# Minibinder variants against a Methanobrevibacter DUF4268 protein

The target is a DUF4268 domain-containing protein from Methanobrevibacter.

Target sequence: MTSTKMLQYNYWAKVKEEIDNKYPEFRSRKPYAQNFYNLALGSSLAEISLNINTQNSEIKSQIWIGNNKQLFDYLYEFKDEIELELELELNWKRLDNYKASIIEIVKNIDINNESNWDESIKWQLDIASKLYDAFSDRIKNFN

Starting binder: QEKEYLTDLEIYRLFQDAADEAQDRLREELKKHLGGEEAKELMEIFDEAASDLLQAIREALFEE

The two are predicted to dock like this:
């Protein structure tokens, strides 16, 4: 296993531990050596995706819509209301040339430095909790 | 005999759930028959292979 894969696995293992201890609203999943970690939204169309990139010092918390441009367009009509509820600006990426669409927040932090992990994990999960609160019911209503 | 269609995300979840179940089963069974270090080494091999498989499935379902 490469050093990047070891970091990814250990990072998500710590995310799982943090969820189990402090974020009862989420059901934690087993860690894998990947650049992403998904949390359920109660939807067949979308999940929350946590993402790490060790090469460019970016971490992300995302609404990840697997393949549904209509759901993206539906949510986009609530953009101003959602951002007001969150008190955050989001990056709304329809990605017309890809199957997936993404609504995300990005933070610059170097997670090759493990002393940053308490901060980065808290940020990802606090944002994930806010995204759940703002998006979950709207996604259910899309039907 | 109509099939119920699953979304691409639901199909991905089938693979992820299967990997999670296999990890639990293998970890539990290996602990009964091996020393802790041997069991850990084999589970690390499984976890890496499962990670690569899940990445490949995600790419097949969601990328062009």
């Amino acid at each position: 296993m490469t050093s990047t894969k070891m970091l990814q696995y250990n990072y998500w293992a710590k995310v799982k531990e943090e969820i189990d201890n402090k974020y009862p609203e989420f059901r934690s999943r087993k860690p894998y050596a990947q650049n992403f970690y998904n949390l359920a939204l109660g939807s067949s169309l979308a999940e929350i995706s946590l993402n790490i990139n060790t090469q460019n010092s970016e971490i992300k918390s995302q609404i990840w819509i697997g393949n549904n441009k209509q759901l993206f367009d539906y949510l986009y009509e609530f953009k101003d209301e959602i951002e007001l509820e969150l008190e955050l600006e989001l990056n709304w990426k329809r990605l017309d040339n890809y199957k997936a669409s993404i609504i995300e927040i990005v933070k610059n932090i170097d997670i090759n430095n493990e002393s940053n992990w308490d901060e980065s994990i808290k940020w990802q999960l606090d944002i994930a909790s806010k995204l759940y609160d703002a998006f979950s019911d709207r996604i259910k209503n899309f039907n | 005999q109509e099939k119920e269609y699953l979304t691409d995300l639901e199909i991905y979840r089938l693979f992820q759930d299967a990997a999670d179940e296999a990890q639990d089963r293998l970890r539990e069974e290996l602990k009964k028959h091996l020393g802790g270090e041997e069991a850990k080494e084999l589970m690390e091999i499984f976890d890496e292979a499962a990670s690569d498989l899940l990445q490949a499935i995600r790419e097949a379902l969601f990328e062009e």

None of these binders was made or tested, so all structures and effects on binding are predictions.

## D24N and D47R

In the starting design, binder Asp24 on the first helix formed a salt bridge with target Lys30, and Asp47 on the second lay against target Tyr9. With both replaced, the modelled interface deteriorated. The variant could not be placed reliably, though the loss of a negative charge beside Lys30 may have contributed. The starting design remained the parent, the best design so far.

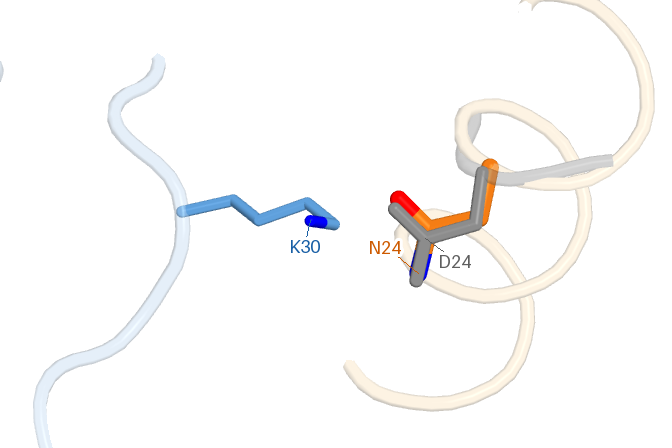
D24N laid onto the parent's pose near target Lys30, with the old side chain gray, the new one orange and target residues blue. In every panel, a dashed line is a polar contact in that particular model; a bond that most other predictions lack is treated as absent in the text.

## R13W, D24Y, A60D and L61Q

Binder Arg13 paired with target Glu47 and hydrogen-bonded to the Ser43 backbone, while binder Asp24 paired with target Lys30. Binder Ala60 grazed target Lys99, to which Leu61 made a backbone hydrogen bond. This variant was expected to be a weaker binder and was dropped. Its pose was uncertain, but neither tryptophan nor tyrosine could have kept the salt bridges.

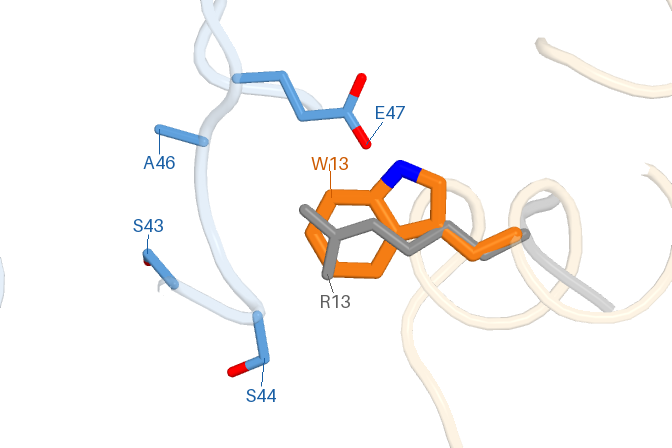
R13W laid onto the parent's pose, with target Ser43, Ser44, Ala46 and Glu47.

## D20T and E48D

Binder Asp20 formed a salt bridge with target Arg29, touched Lys30 and hydrogen-bonded to Tyr32. Binder Glu48 rested against target Met1 and paired with Lys5. The modelled interaction got weaker, and the parent was kept. No dependable pose emerged; threonine lacks the charge for Arg29, and aspartate may have been too short for Lys5.

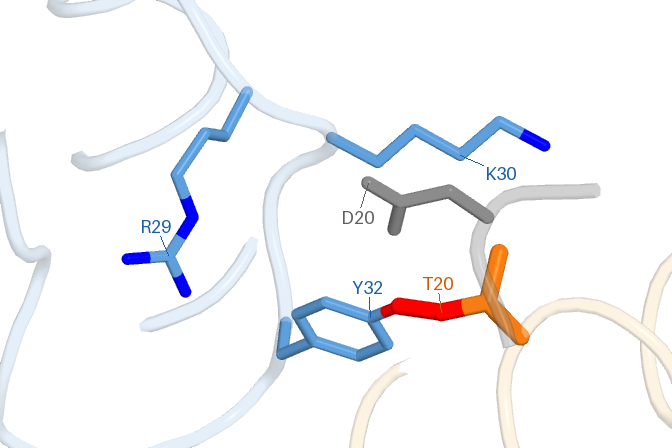
D20T with target Arg29, Lys30 and Tyr32.

## D8S and S51G

Binder Asp8 only brushed target Asn67. Ser51, on the second helix, sat against target Tyr32 and Ala33, with hydrogen bonds to Ala33 and Gln34. The modelled interface improved, and this variant became the parent.

Ser8 remained peripheral and Gly51 made only light contact. Elsewhere, binder Tyr12 and Gln55 reached target Phe36 and binder Ala19 gained a backbone hydrogen bond to target Tyr32, while binder Leu61 lost its bond to target Lys99. Removing the side chain at 51 may have let the helices settle differently, though the replacements were not tested separately.

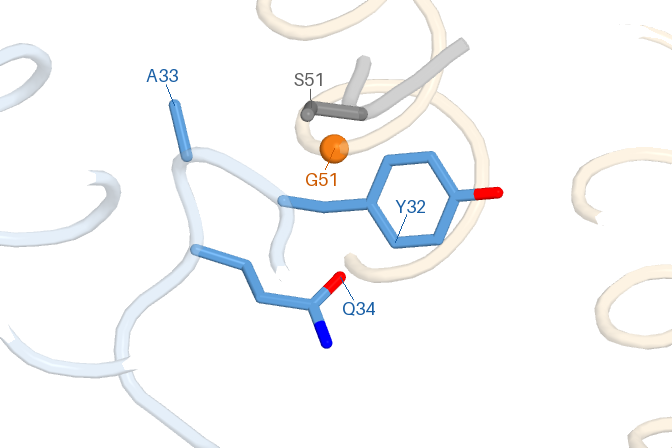
S51G with target Tyr32, Ala33 and Gln34.

## L53Q and E63I

Binder Leu53 had no lasting target contact, and Glu63, at the end of the second helix, skimmed target Tyr98 and Lys99. The variant was expected to be a stronger binder, so both replacements were carried forward. Gln53 stayed clear of the target, Ile63 settled against target Tyr98, and binder Gln16 gained a hydrogen bond to target Asn38. A hydrophobic side chain plausibly suited the aromatic ring better than a carboxylate did.

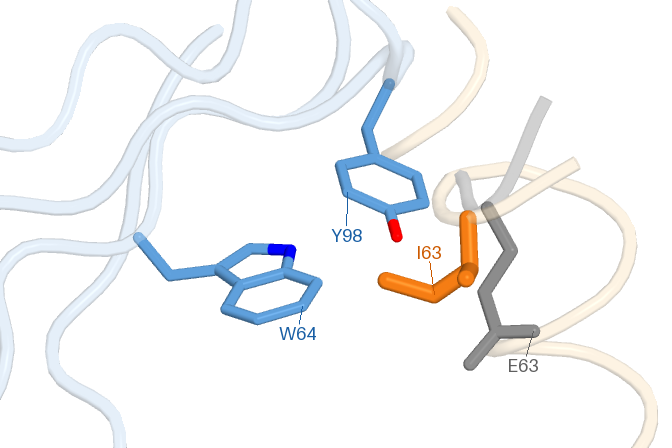
E63I with target Trp64 and Tyr98.

## E10Y and E44Q

Binder Glu10 lay against target Ser44, and binder Glu44 was at the fringe of target Met1. The modelled interaction got much weaker, leaving the parent in place. The variant had no reliable pose, and these modest contacts do not explain so large a change.

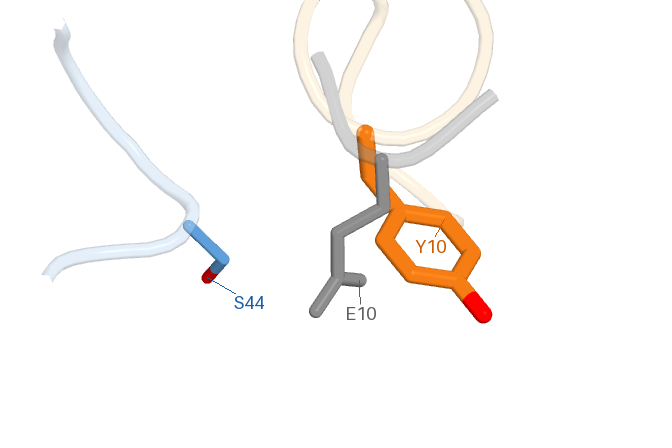
E10Y with target Ser44.

## T7Y, Q16Y, R27L and R58W

Binder Thr7 hydrogen-bonded to the target's Ser44 backbone, Gln16 contacted target Arg29 and Asn38, and Arg27 sat near the similarly charged target Lys30. Binder Arg58 lay across target Phe36 and Trp64 and hydrogen-bonded to Ser49. The modelled interface deteriorated sharply, and the variant was discarded. Its placement was unresolved. Any relief of repulsion at 27 may have been outweighed by crowding from the new aromatic rings.

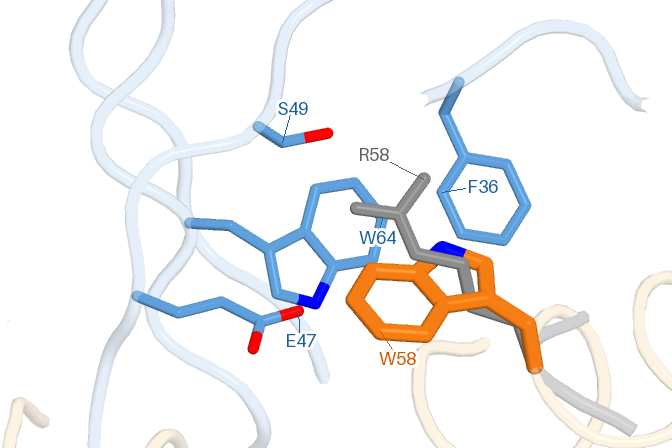
R58W laid onto the parent's pose, with target Phe36, Glu47, Ser49 and Trp64.

## D17W, A19V, E48Y and A60W

Binder Asp17 paired with target Arg29, Ala19 touched and hydrogen-bonded to target Tyr32, Glu48 touched target Met1, and Ala60 had no steady contact. The result was expected to be a weaker binder and was not retained.

Tyr48 spread over target Met1, Tyr9 and Ala33, Val19 still touched target Tyr32, and Trp60 grazed target Lys99. Trp17, however, lost contact, and hydrogen bonds to target Tyr32, Asn38 and Lys99 disappeared. The added aromatic surface apparently did not repay the lost polar interactions.

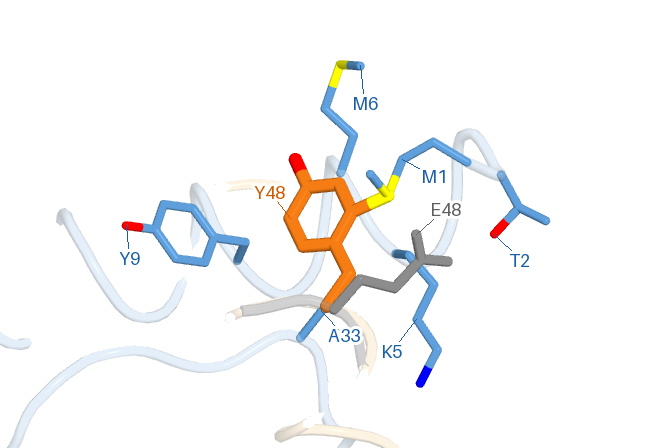
E48Y with target Met1, Thr2, Lys5, Met6, Tyr9 and Ala33.

## D47N and Q55N

Binder Asp47 touched and hydrogen-bonded to target Tyr9. Binder Gln55 touched target Phe36 and hydrogen-bonded to the Asn35 backbone. The modelled interaction got much stronger, making this variant the parent.

Asn47 lay against target Tyr9 and Tyr32 and hydrogen-bonded to the Pro31 backbone, while Asn55 shifted to target Gln34. Binder Gln23, Glu48 and Gly51 gained polar contacts with target Tyr32, Lys5 and Gln34, respectively, although binder Ala19 loosened from Tyr32 and Arg58 lost its bond to target Ser49. An amide can donate a hydrogen bond to a backbone carbonyl, which a charged aspartate cannot. That may have helped, but the gain belonged to the pair.

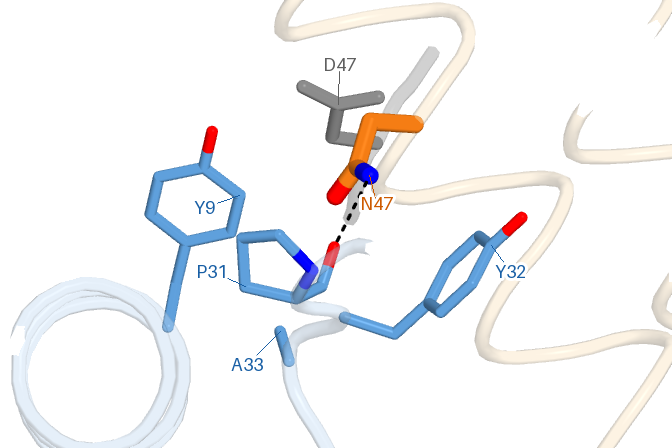
D47N with target Tyr9, Pro31, Tyr32 and Ala33.

## L9F, A19I, Q23H and E64Q

Binder Leu9 covered the target from Ser44 to Glu47, and Ala19 lightly touched target Tyr32. Binder Gln23 lay against target Lys30 and hydrogen-bonded to Tyr32, while Glu64 brushed target Lys99. The modelled interface improved, and all four replacements passed into the parent.

Phe9 covered target Leu45 to Glu47 and reached Trp64, and Ile19 rested on target Tyr32. His23 kept only the Lys30 contact, and Gln64 stayed marginal. Binder Asn47 traded its bond to target Pro31 for a backbone bond with Ala33. Binder Arg58 now bonded to target Asn38 in place of binder Gln16, and binder Glu48 lost its salt bridge. Fuller hydrophobic contact with the target's aromatic rings was a plausible source of the gain.

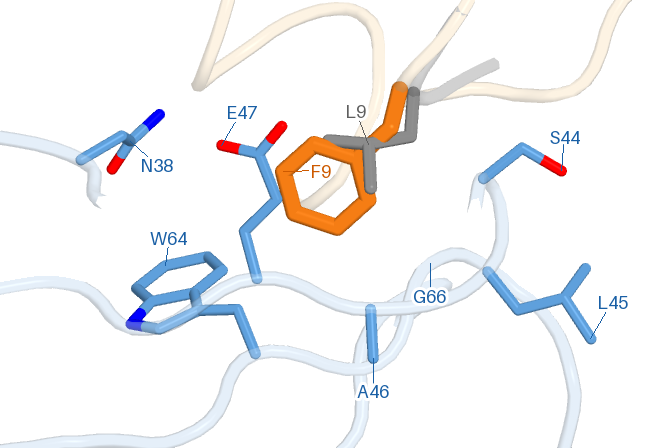
L9F with target Asn38, Ser44, Leu45, Ala46, Glu47, Trp64 and Gly66.

## A50E and R58A

Binder Ala50 sat against target Tyr32. Binder Arg58 spanned target Phe36 and Trp64, with hydrogen bonds to Asn38 and Ser49. This variant was expected to be a far weaker binder and was set aside. No trustworthy pose was found. Alanine could supply neither arginine's reach nor its side-chain hydrogen bonds, and glutamate may have crowded Tyr32.

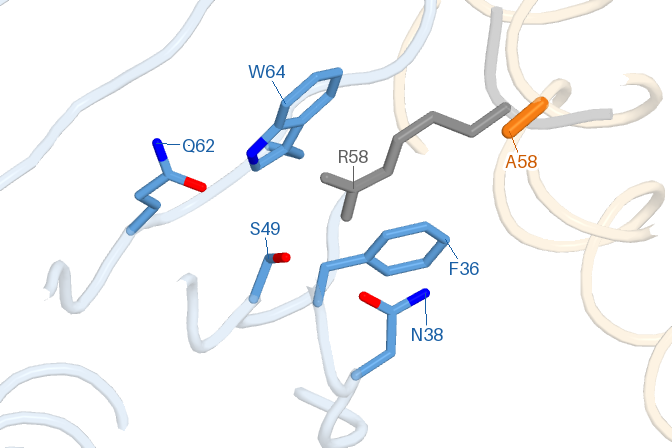
R58A laid onto the parent's pose, with target Phe36, Asn38, Ser49, Gln62 and Trp64.

## F9I and N47A

Binder Phe9 contacted target Leu45 to Glu47 and Trp64. Binder Asn47 touched target Tyr9 and Tyr32 and shared a backbone hydrogen bond with Ala33. The modelled interaction got weaker, so the parent stood. Ala47 preserved those contacts, whereas Ile9 picked up target Ser44 and Gly66 but lost Trp64. This suggested that the ring's reach to Trp64 mattered, without clearing N47A.

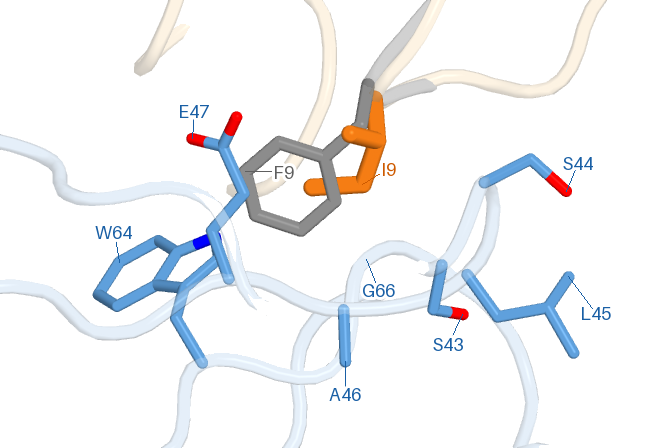
F9I with target Ser43 to Glu47, Trp64 and Gly66.

## R13K, D24Q, N55Q and R58I

Binder Arg13 engaged target Ser43 and Glu47, Asp24 paired with target Lys30, and Asn55 made only glancing contacts around target Gln34. Binder Arg58 bridged target Phe36, Trp64, Asn38 and Ser49. The modelled interface deteriorated greatly, and nothing was kept. With the pose undetermined, blame could not be assigned. Lysine preserved the charge at 13, but the replacements at 24 and 58 removed charged groups that had target partners.

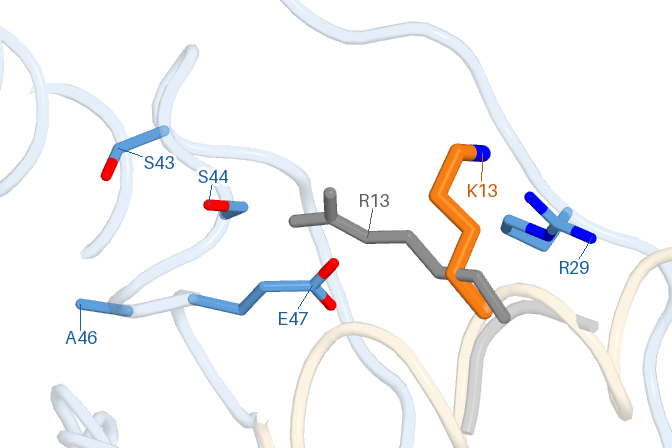
R13K laid onto the parent's pose, with target Arg29, Ser43, Ser44, Ala46 and Glu47.

## G51W and L61Y

Binder Gly51 lightly touched target Lys5 and Tyr32 to Gln34, and Leu61 brushed target Lys99. A much weaker binder was expected from this pair, which was dropped. The model could not settle on a pose. Tryptophan probably had no room where glycine had faced the target loop.

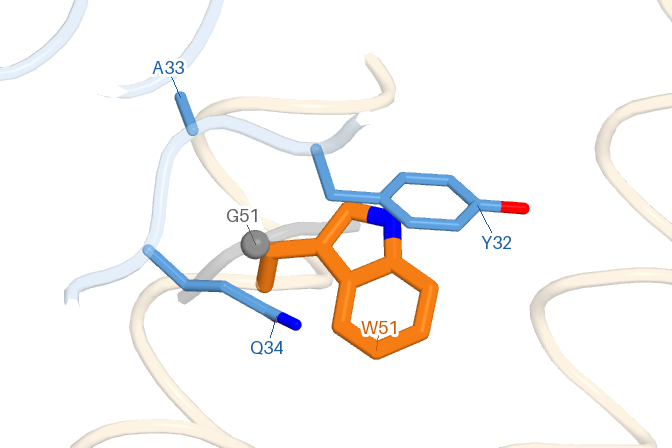
G51W with target Tyr32, Ala33 and Gln34.

## E10K and R58L

Binder Glu10 touched target Ser44, and Arg58 lay on target Phe36 and Trp64 while bonding to Asn38 and Ser49. The modelled interaction got far weaker, and the parent was unchanged. Placement was again unreliable. Leucine could not reproduce arginine's hydrogen bonds, though the charge reversal at 10 may also have hurt.

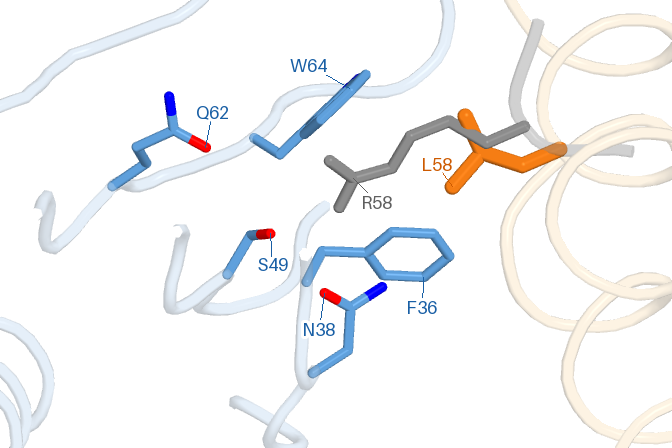
R58L with target Phe36, Asn38, Ser49, Gln62 and Trp64.

## Y12D, R13E, D20E and N47A

Binder Tyr12 rested on target Phe36, and Arg13 engaged target Ser43 and Glu47. Binder Asp20 contacted target Arg29, Lys30 and Tyr32, while Asn47 met target Tyr9, Tyr32 and Ala33. The modelled interface deteriorated severely, and the variant was rejected. It lacked a credible pose. Glu13 would presumably repel target Glu47, and Asp12 would offer Phe36 a charge in place of a ring.

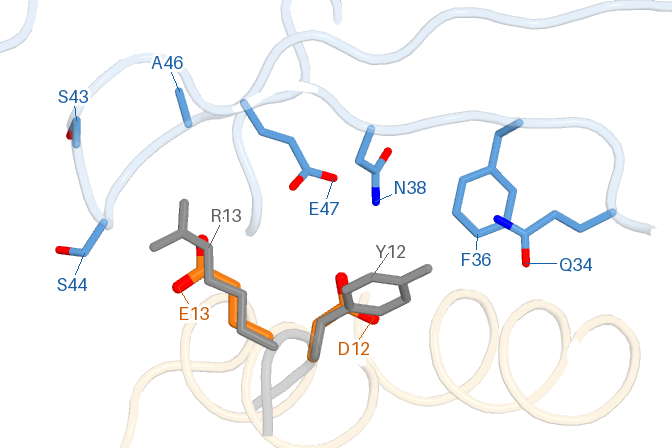
R13E and Y12D with target Gln34, Phe36, Asn38, Ser43, Ser44, Ala46 and Glu47.

## I19M and F62L

Binder Ile19 lay against target Tyr32. Binder Phe62 covered target Trp64, Gly66 and Ala100, with backbone hydrogen bonds to Lys99 and Ala100. The variant was expected to be a much weaker binder and went no further.

Met19 exchanged close packing for a backbone hydrogen bond to target Tyr32, and Leu62 only skimmed the phenylalanine's site. Binder Arg58 switched from target Asn38 to Gln62, and binder Asn55 bonded to target Asn35. Poorer hydrophobic fit at either replaced position could account for the loss.

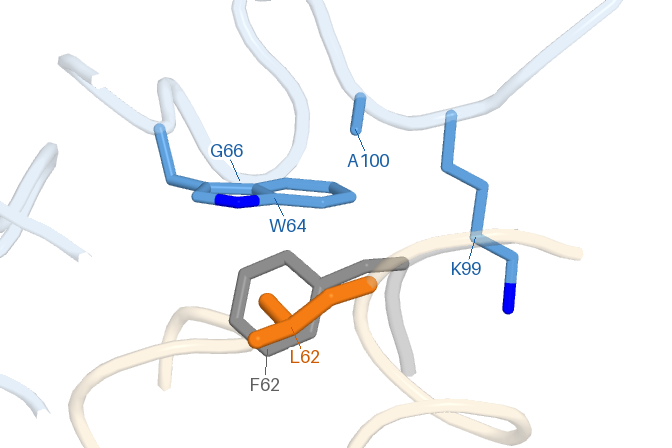
F62L with target Trp64, Gly66, Lys99 and Ala100.

## S8T and D52E

Binder Ser8 grazed target Gly66 and Asn67, and Asp52 formed a salt bridge with target Lys5. The modelled interaction got much weaker, and the parent was retained. Thr8 remained peripheral, but Glu52 lost the salt bridge despite keeping the charge. Binder Gln16, Asp17 and Asp20 also lost their contacts with target Arg29, suggesting a wider shift in the fit.

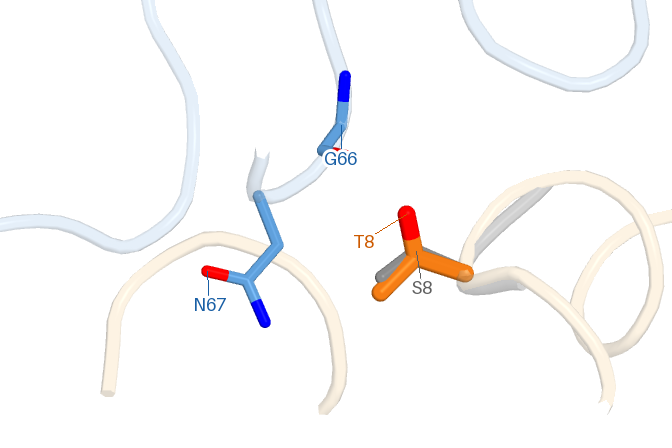
S8T with target Gly66 and Asn67.

## S8T and R58V

Binder Ser8 lay at the edge of target Gly66 and Asn67, while Arg58 engaged target Phe36, Trp64, Asn38 and Ser49. The modelled interface deteriorated greatly, so neither replacement was adopted. Thr8 made the same faint contacts, Val58 reached only target Phe36, and binder Asn47 lost its backbone bond to target Ala33. The shortened side chain at 58 was the likelier cause, although both variants containing S8T fared badly.

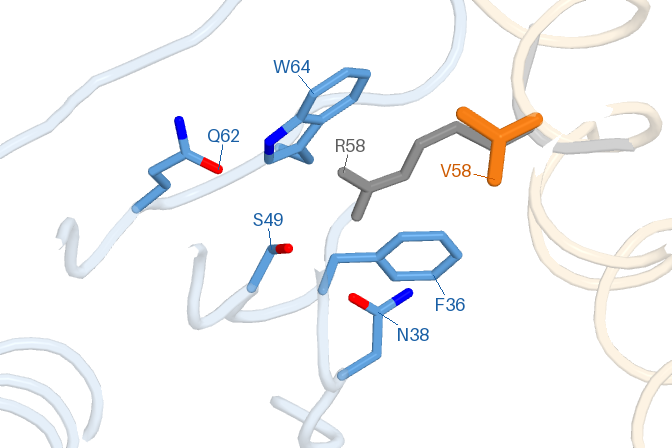
R58V with target Phe36, Asn38, Ser49, Gln62 and Trp64.

## The best design and what the target favors

The best design carried D8S, L9F, A19I, Q23H, D47N, S51G, L53Q, Q55N, E63I and E64Q. It had a confidently modelled interface and was expected to be a far stronger binder than the starting design.

Final binder: QEKEYLTSFEIYRLFQDAIDEAHDRLREELKKHLGGEEAKELMEIFNEAAGDQLNAIREALFIQ

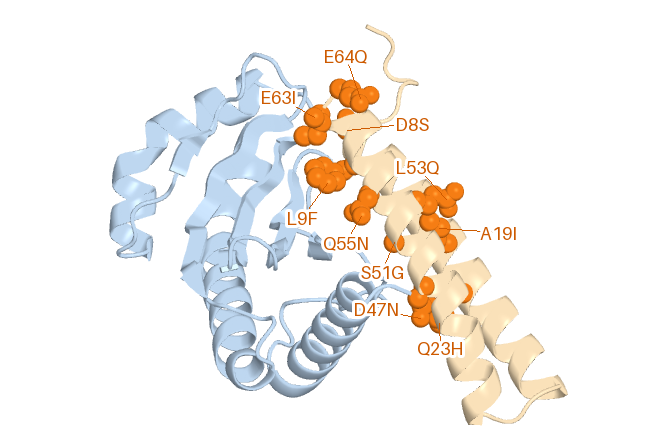
The final complex, with the target pale blue, the binder pale orange and side chains that differ from the start as orange spheres.

Because replacements always came in groups, the preference at any one position is an inference. The predictions favored covering the target's aromatic residues: binder Phe9, Phe62 and Ile63 around target Trp64, with Ile63 also on Tyr98, binder Tyr12 on target Phe36, and binder Ile19, Ala50 and Leu54 on target Tyr32. Binder Arg58 combined packing against target Phe36 and Trp64 with hydrogen bonds to Asn38 and Ser49, and every variant replacing it was predicted to be much weaker.

The predictions also favored matched charges: binder Asp17 and Asp20 for target Arg29, binder Asp24 for target Lys30, binder Asp52 for target Lys5, and binder Arg13 for target Glu47. Near the target loop from Pro31 to Gln34, they favored compact, neutral residues, namely binder Asn47, Gly51 and Asn55.

The changes to avoid, on these predictions, were bulk at binder positions 50 and 51, aliphatic side chains in place of Phe9, Phe62 or Arg58, and loss of the salt bridges, even through a replacement that kept the charge. Binder Ser8 and Glu10 also seemed best left alone, although their contacts did not show why.